Designing an antibody Fv against a DUF6894 domain protein, one mutation at a time

The most distinctive residue of this site is a glutamate in a strongly acidic loop, with an aspartate on either side of it. The target is a DUF6894 domain-containing protein from the Rhizobium/Agrobacterium group, and the sequence below may be only one domain of it. Structures and outcomes here are all computed predictions; nothing has been measured in an assay.

Target sequence: MEHYFFDLHFGDERVVDEDGVDHFDEGSALYYGQRIADRIGRDTDYRSLKVHVRALDGSVLAIVAASSGRAGEQMALIGR

Starting design, the first reference: VH: EVQLVESGGGLVQPGGSLRLSCAASGFTGNVKQFHWVRQAPGKGLEWVAYISLYWNEIYYADSVKGRFTISADTSKNTAYLQMNSLRAEDTAVYYCARLYLVLKRDDFKLEYKNYWGQGTLVTVSS VL: DIQMTQSPSSLSASVGDRVTITCRASQSILSRLAWYQQKPGKAPKLLIYSASNLQSGVPSRFSGSRSGTDFTLTISSLQPEDFATYYCQQYRFYPLTFGQGTKVEIK

Computed backbone of the complex, before any changes:
């Protein structure tokens, strides 16, 4: 169990996840970040949405965007 | 249960200085972002300044740039507005506010949180 | 900077009237618009966020809509407690900006 944060970025706007949430491991957190991106990214006002998955130490583990939901696509974008 | 309480308002002469404080209580953890919004007598609302310690960002309205300085002390959950070179047009009620989006996790919707203090009056007059 | 042009500056209405207040943004703000109510001597109270989302605890007679850069606050049936000043506010870009306000008075 580790504590993770899910910050939202869309254009110049940002939403800080102040509370975070516990996930079993990094893989669980990345999956949850992808769910956020896919659910909120459907809205035309948020189509540029990127979700920054952040560890407790402040490091960004991945940056995920909405998936196409299709064959061969992926996987969250990973950034630093 | 959550509160923002402004203090430090008063009467000051043009060219003078004044320091406002905004004490936050009842929030979980350290408070790292604050807005100041002012309202001149009989006038509308004017956003003044914002600080975020999440990304080390500070923004000011053009009307106060170079004269006002926003800061925050997370160990005290308190924001400050240092106002220098005060002018008559700075006369207003000054509100501290926390205005931010929060992701509601159970339905994946963004909610706009809004918390305002009671305001503190600053009067700049000879 | 984004100018928010709010109209009318004031209006007189009776209890039960349908009231409409508009704001126009000087450039696109998407749906990043809030509506506030303010009564004398009090801090602003959030009514609507994201152009059309009703804040928790706000009566359903309040609604908001967007058409491009034009935004509308509607009170479907004005109540005595609705006599106040209303402000729109864009929150897409800094500096954040408010409309000039609309004072709703009893006729």

Numbering runs sequentially along each chain, not by an antibody scheme. The glutamate is target E18, flanked by D17 and D19. In the starting model, VH R98 forms a salt bridge with it and VH Y54 hydrogen-bonds to it. Beside this loop lies a greasy surface built from strand residues such as L8 and F10 and helix residues such as Y32, I36 and I40, which the long CDR-H3 covers. VL sits mostly around target D45 and Y46. Each candidate below is compared with the reference, meaning the best design so far.

1. The first candidate carries VH L103Y, in CDR-H3. The leucine rests against target I36 and I40, on the helix side of the greasy surface. For VH L103Y, predicted binding to the target is much lower, so the reference stays. The model doesn't settle on a trustworthy arrangement, so there are no new contacts to interpret. One possible reason is that tyrosine is bulkier than leucine and brings a polar hydroxyl to an aliphatic spot.

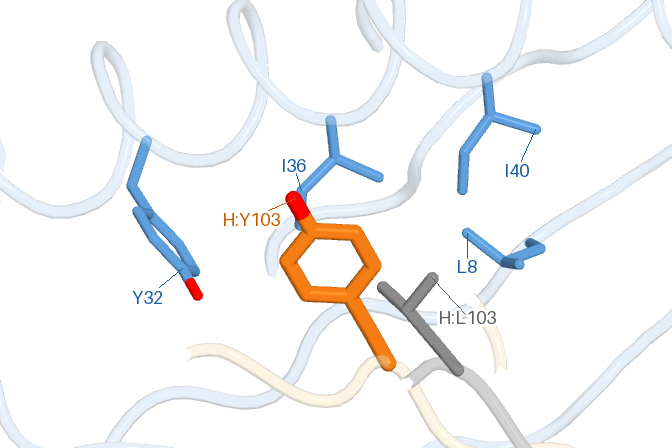
VH L103Y near target L8, Y32, I36 and I40, with the old side chain in gray, the new one in orange and the target's residues in blue. In every panel, a dashed line is a polar contact in that particular model; some don't hold up in repeat predictions, and the text doesn't count them.

2. Next is VH G29H, in CDR-H1. The glycine has no side chain and makes no lasting contact with the target. Logged VH G29H. Predicted affinity for the target: improved. This candidate becomes the reference. The histidine hydrogen-bonds to the backbone of target E18 and to D19, and also lies against E18. A polar ring that can hydrogen-bond probably suits this acidic loop better than an empty position.

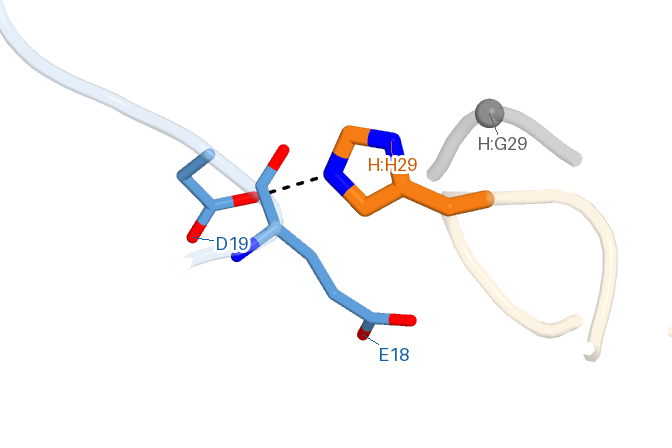
VH G29H near target E18 and D19.

3. VL S31I changes CDR-L1, where the serine side chain hydrogen-bonds to target D45. VL S31I in the binder: likely a poorer binder than the reference, which is kept. The isoleucine leans on target Y46 instead, while neighboring VL R32 loses its hydrogen bond to the D45 backbone and its contact with Y46. The likely reason is that a purely hydrophobic side chain can't replace a hydrogen bond to an aspartate.

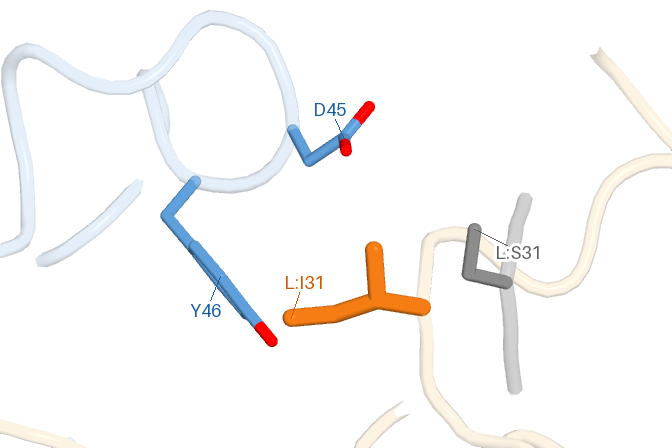
VL S31I near target D45 and Y46.

4. VH Y54R is in CDR-H2. The tyrosine lies over target V16 and E18 and hydrogen-bonds to E18. With VH Y54R, this binder is predicted to grip the target far worse, and the mutation is dropped. The arginine does gain a salt bridge with E18 and a hydrogen bond to its backbone, and it touches target F5 and V16. But the whole pose shifts, and VH H29 loses its contacts with E18 and D19. The new arginine also ends up close to target R54, and that like-charge repulsion may be part of the cost.

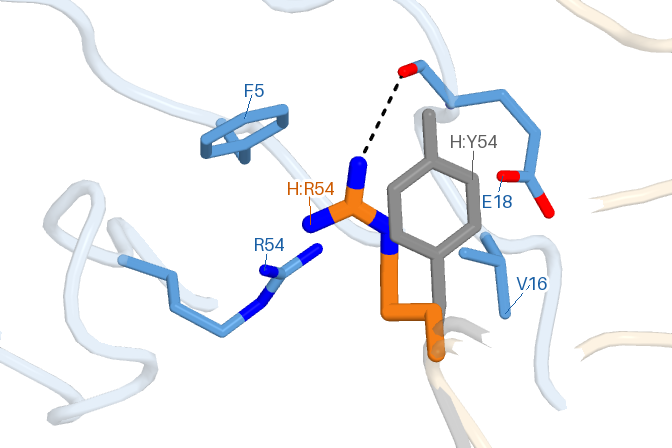
VH Y54R near target F5, V16, E18 and R54, with the old binder laid onto the new pose.

5. VH R105A is in CDR-H3, where the arginine forms a salt bridge with target D17. For VH R105A, predicted binding to the target is much lower, and the reference doesn't change. The alanine makes only marginal contact with target Y32. Nearby, VH L110 trades target F10 for L8, and VL R32 comes away from Y46. A small, uncharged side chain leaves D17 without its partner, which probably explains much of the loss.

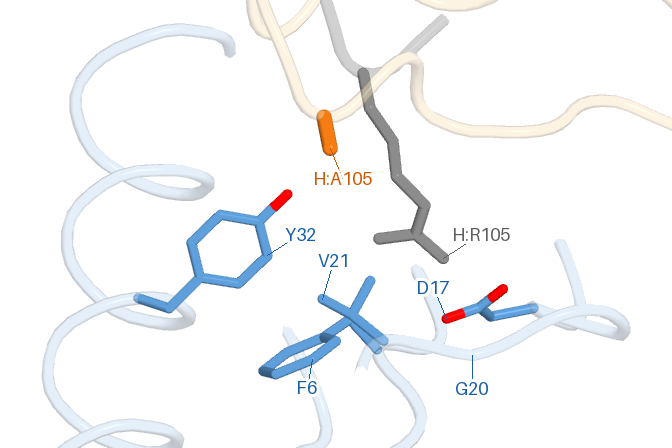
VH R105A near target F6, D17, G20, V21 and Y32.

6. VH F108I is also in CDR-H3. The phenylalanine covers target Y32, R35, I36 and R39 along the helix. Logged VH F108I. Predicted affinity for the target: worsened. The mutation isn't kept. The isoleucine touches the same residues, and the backbone of VH R105 even gains a hydrogen bond to Y32, while VL R32 loses its packing against E13. These contacts don't clearly explain the drop.

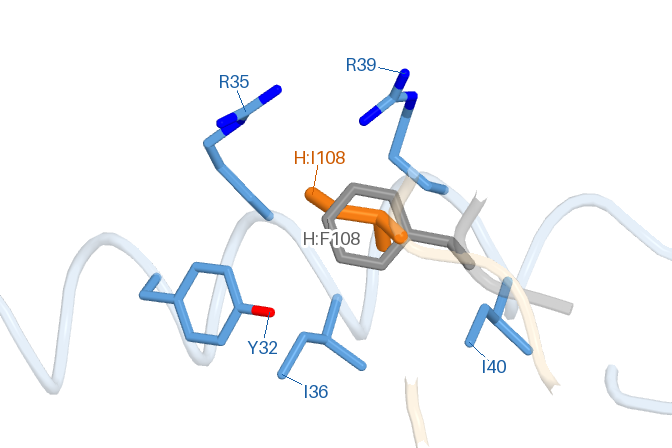
VH F108I near target Y32, R35, I36, R39 and I40.

7. VH E57D is in CDR-H2, where the glutamate forms a salt bridge with target R14. VH E57D in the binder: likely on par with the reference, which stays in place. The aspartate keeps the salt bridge. Both side chains are negatively charged, and that seems to be what matters opposite an arginine.

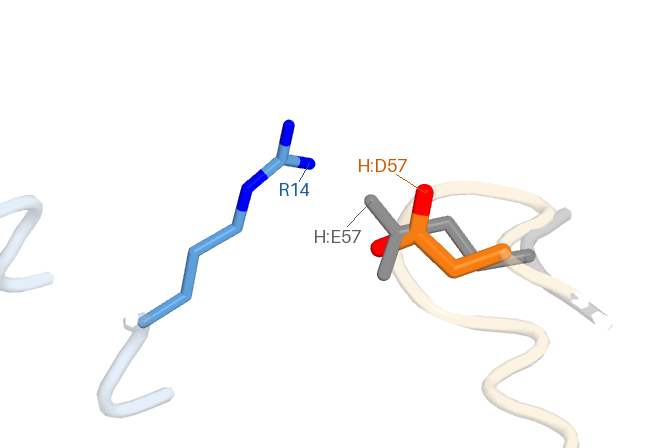
VH E57D near target R14.

8. VL R32G is in CDR-L1. The arginine touches target F10, E13 and Y46, forms a salt bridge with E13 and hydrogen-bonds to the D45 backbone. With VL R32G, this binder is predicted to grip the target about the same, so the arginine stays. The glycine makes no lasting contact. VH L103 now reaches target L8, VL L30 reaches F10, and VL R92 hydrogen-bonds to the F10 backbone, though VH L110 leaves F10. These neighbors may make up for what is lost.

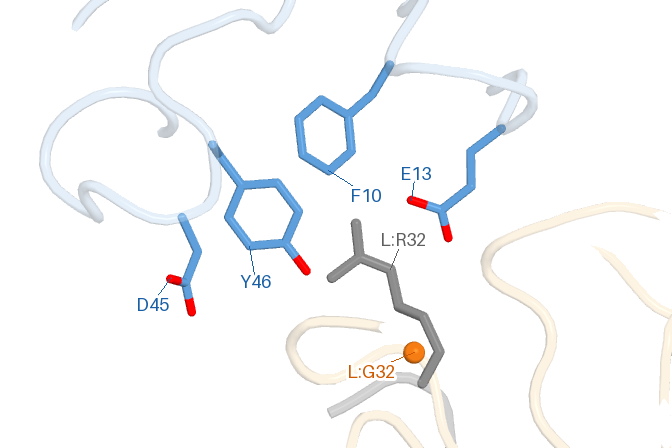
VL R32G near target F10, E13, D45 and Y46.

9. VH V102F is in CDR-H3, where the valine only grazes target V15. For VH V102F, predicted binding to the target is steady, and the reference is unchanged. The phenylalanine also only grazes V15, while VH L103 picks up target L8. The extra bulk probably finds little target surface to cover here.

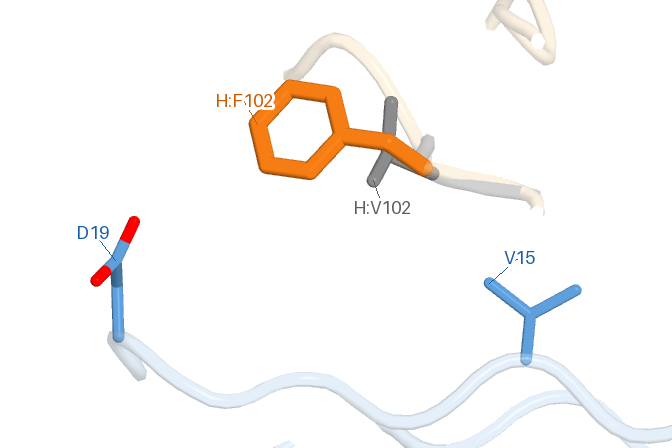
VH V102F near target V15 and D19.

10. VL R92N is in CDR-L3, where the arginine has slight contact with target E13. Logged VL R92N. Predicted affinity for the target: maintained. The mutation isn't carried forward. The asparagine brushes target F10 and D12, and VH L101 now meets E13. With so little contact before or after, the position probably contributes little.

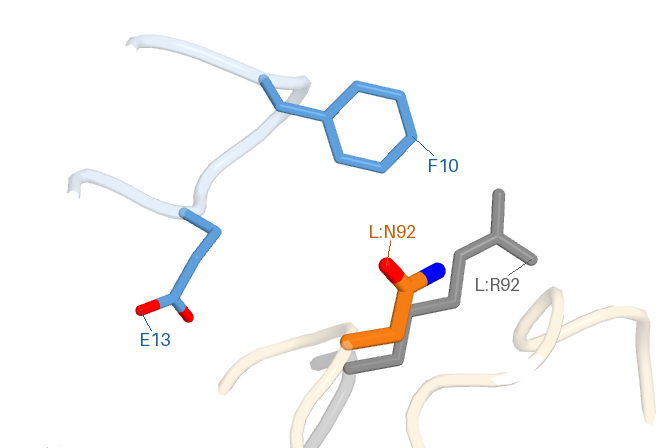
VL R92N near target F10 and E13.

11. VH R105H returns to the arginine that forms the salt bridge with target D17. VH R105H in the binder: likely a better binder than the reference, so it becomes the new one. The histidine hydrogen-bonds to target D17 and Y32 and lies against F6, D17 and V21, and its backbone also bonds to Y32. VH L103 gains L8, while VH L110 loses F10. Histidine can probably serve the acid and the nearby hydrophobic residues together, being both polar and aromatic.

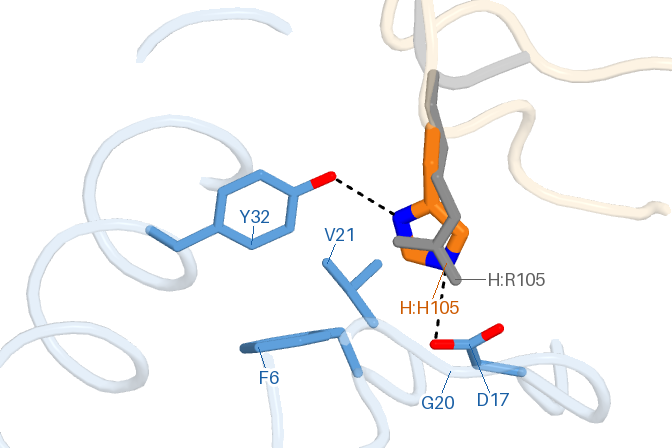
VH R105H near target F6, D17, G20, V21 and Y32.

12. VH L110I is near the end of CDR-H3, where the leucine rests on target Y46. With VH L110I, this binder is predicted to grip the target better, and the mutation is carried forward. The isoleucine touches target L8, F10 and I40 as well as Y46. The side chain is just as greasy but branched differently, and that shape may fit the hydrophobic patch better.

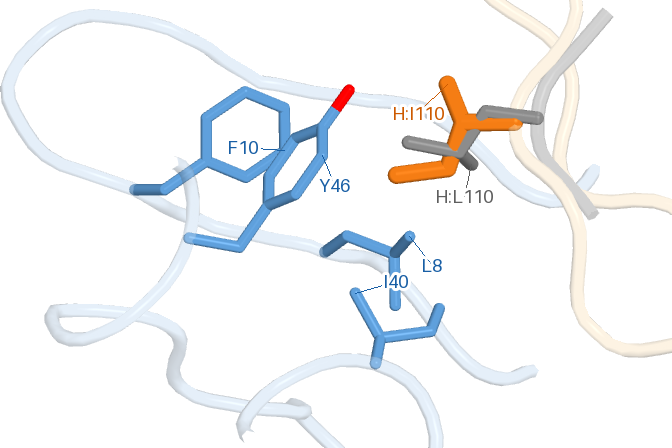
VH L110I near target L8, F10, I40 and Y46.

13. VL L30H is in CDR-L1, where the leucine lies against target D45. For VL L30H, predicted binding to the target is steady, and the reference keeps its leucine. The histidine stays against D45 and adds a hydrogen bond to its backbone. VL S31 and VL R32 already hydrogen-bond to D45, so one more may add little.

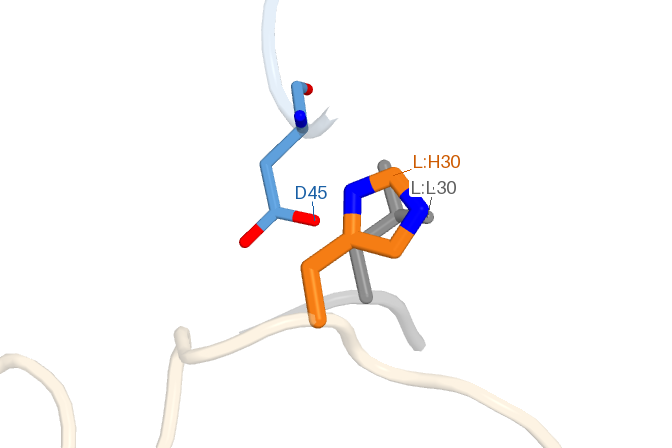
VL L30H near target D45.

14. VH F108L revisits the phenylalanine over target Y32, R35, I36 and R39. Logged VH F108L. Predicted affinity for the target: maintained. The phenylalanine stays. The leucine keeps Y32, I36 and R39 but loses R35. It isn't aromatic either, so losing the ring can't by itself account for the weaker prediction with isoleucine, although that was tested in an earlier reference.

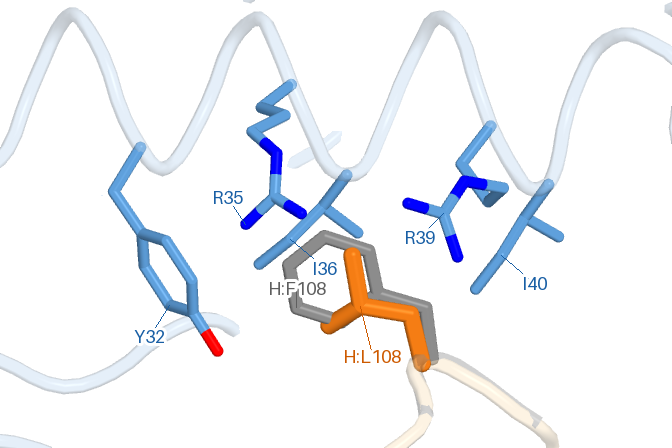
VH F108L near target Y32, R35, I36, R39 and I40.

15. VH I110S replaces the isoleucine that touches target L8, F10, I40 and Y46. VH I110S in the binder: likely a far poorer binder than the reference, which stands. The serine makes no lasting contact. VH Y100 gains E18 and VL F93 gains D12, but hydrogen bonds from VH H29 to D19 and from VL S31 and VL R32 to D45 disappear. A small polar side chain probably can't fill this greasy patch.

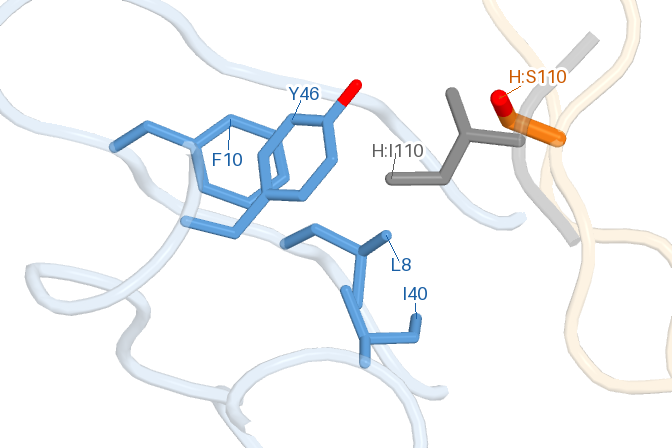
VH I110S near target L8, F10, I40 and Y46.

The overall best is therefore the starting design with VH G29H + R105H + L110I, predicted to bind far better than the start.

Final design: VH: EVQLVESGGGLVQPGGSLRLSCAASGFTHNVKQFHWVRQAPGKGLEWVAYISLYWNEIYYADSVKGRFTISADTSKNTAYLQMNSLRAEDTAVYYCARLYLVLKHDDFKIEYKNYWGQGTLVTVSS VL: DIQMTQSPSSLSASVGDRVTITCRASQSILSRLAWYQQKPGKAPKLLIYSASNLQSGVPSRFSGSRSGTDFTLTISSLQPEDFATYYCQQYRFYPLTFGQGTKVEIK

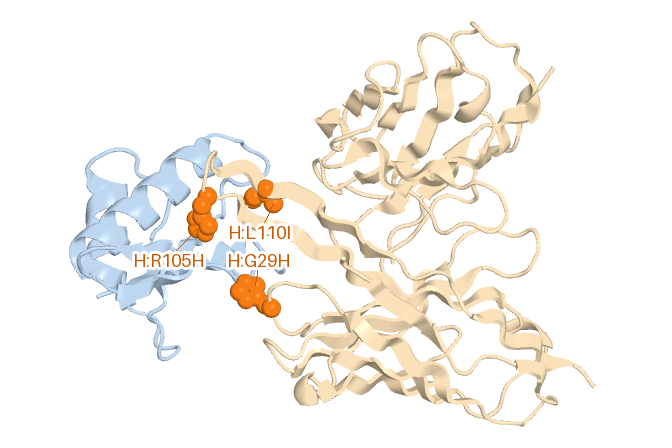
The whole final complex, with the target in pale blue, the binder in pale orange and the side chains that differ from the start shown as orange spheres.

What does this target want from a binder? Around the acidic loop, the predictions favor polar or positively charged partners that keep their hydrogen bonds. That means histidine at VH 29, tyrosine rather than arginine at VH 54, and histidine at VH 105, where arginine is weaker and alanine much weaker. VH R98 also pairs with E18, but it was never varied. Positive charge isn't enough by itself, as VH Y54R shows.

Over the greasy surface, they favor aliphatic side chains of the right shape: leucine rather than tyrosine at VH 103, and isoleucine over leucine at VH 110, with serine there to be avoided. VH 108 accepts phenylalanine or leucine, but isoleucine looks worse for reasons the contacts leave open. VH 57 needs an acid facing R14, and either length will do.

On the light chain, keep serine at VL 31 for D45. VL 30, 32 and 92 tolerated the single changes tried, as did VH 102, so they look like better places to adjust other properties than to seek affinity.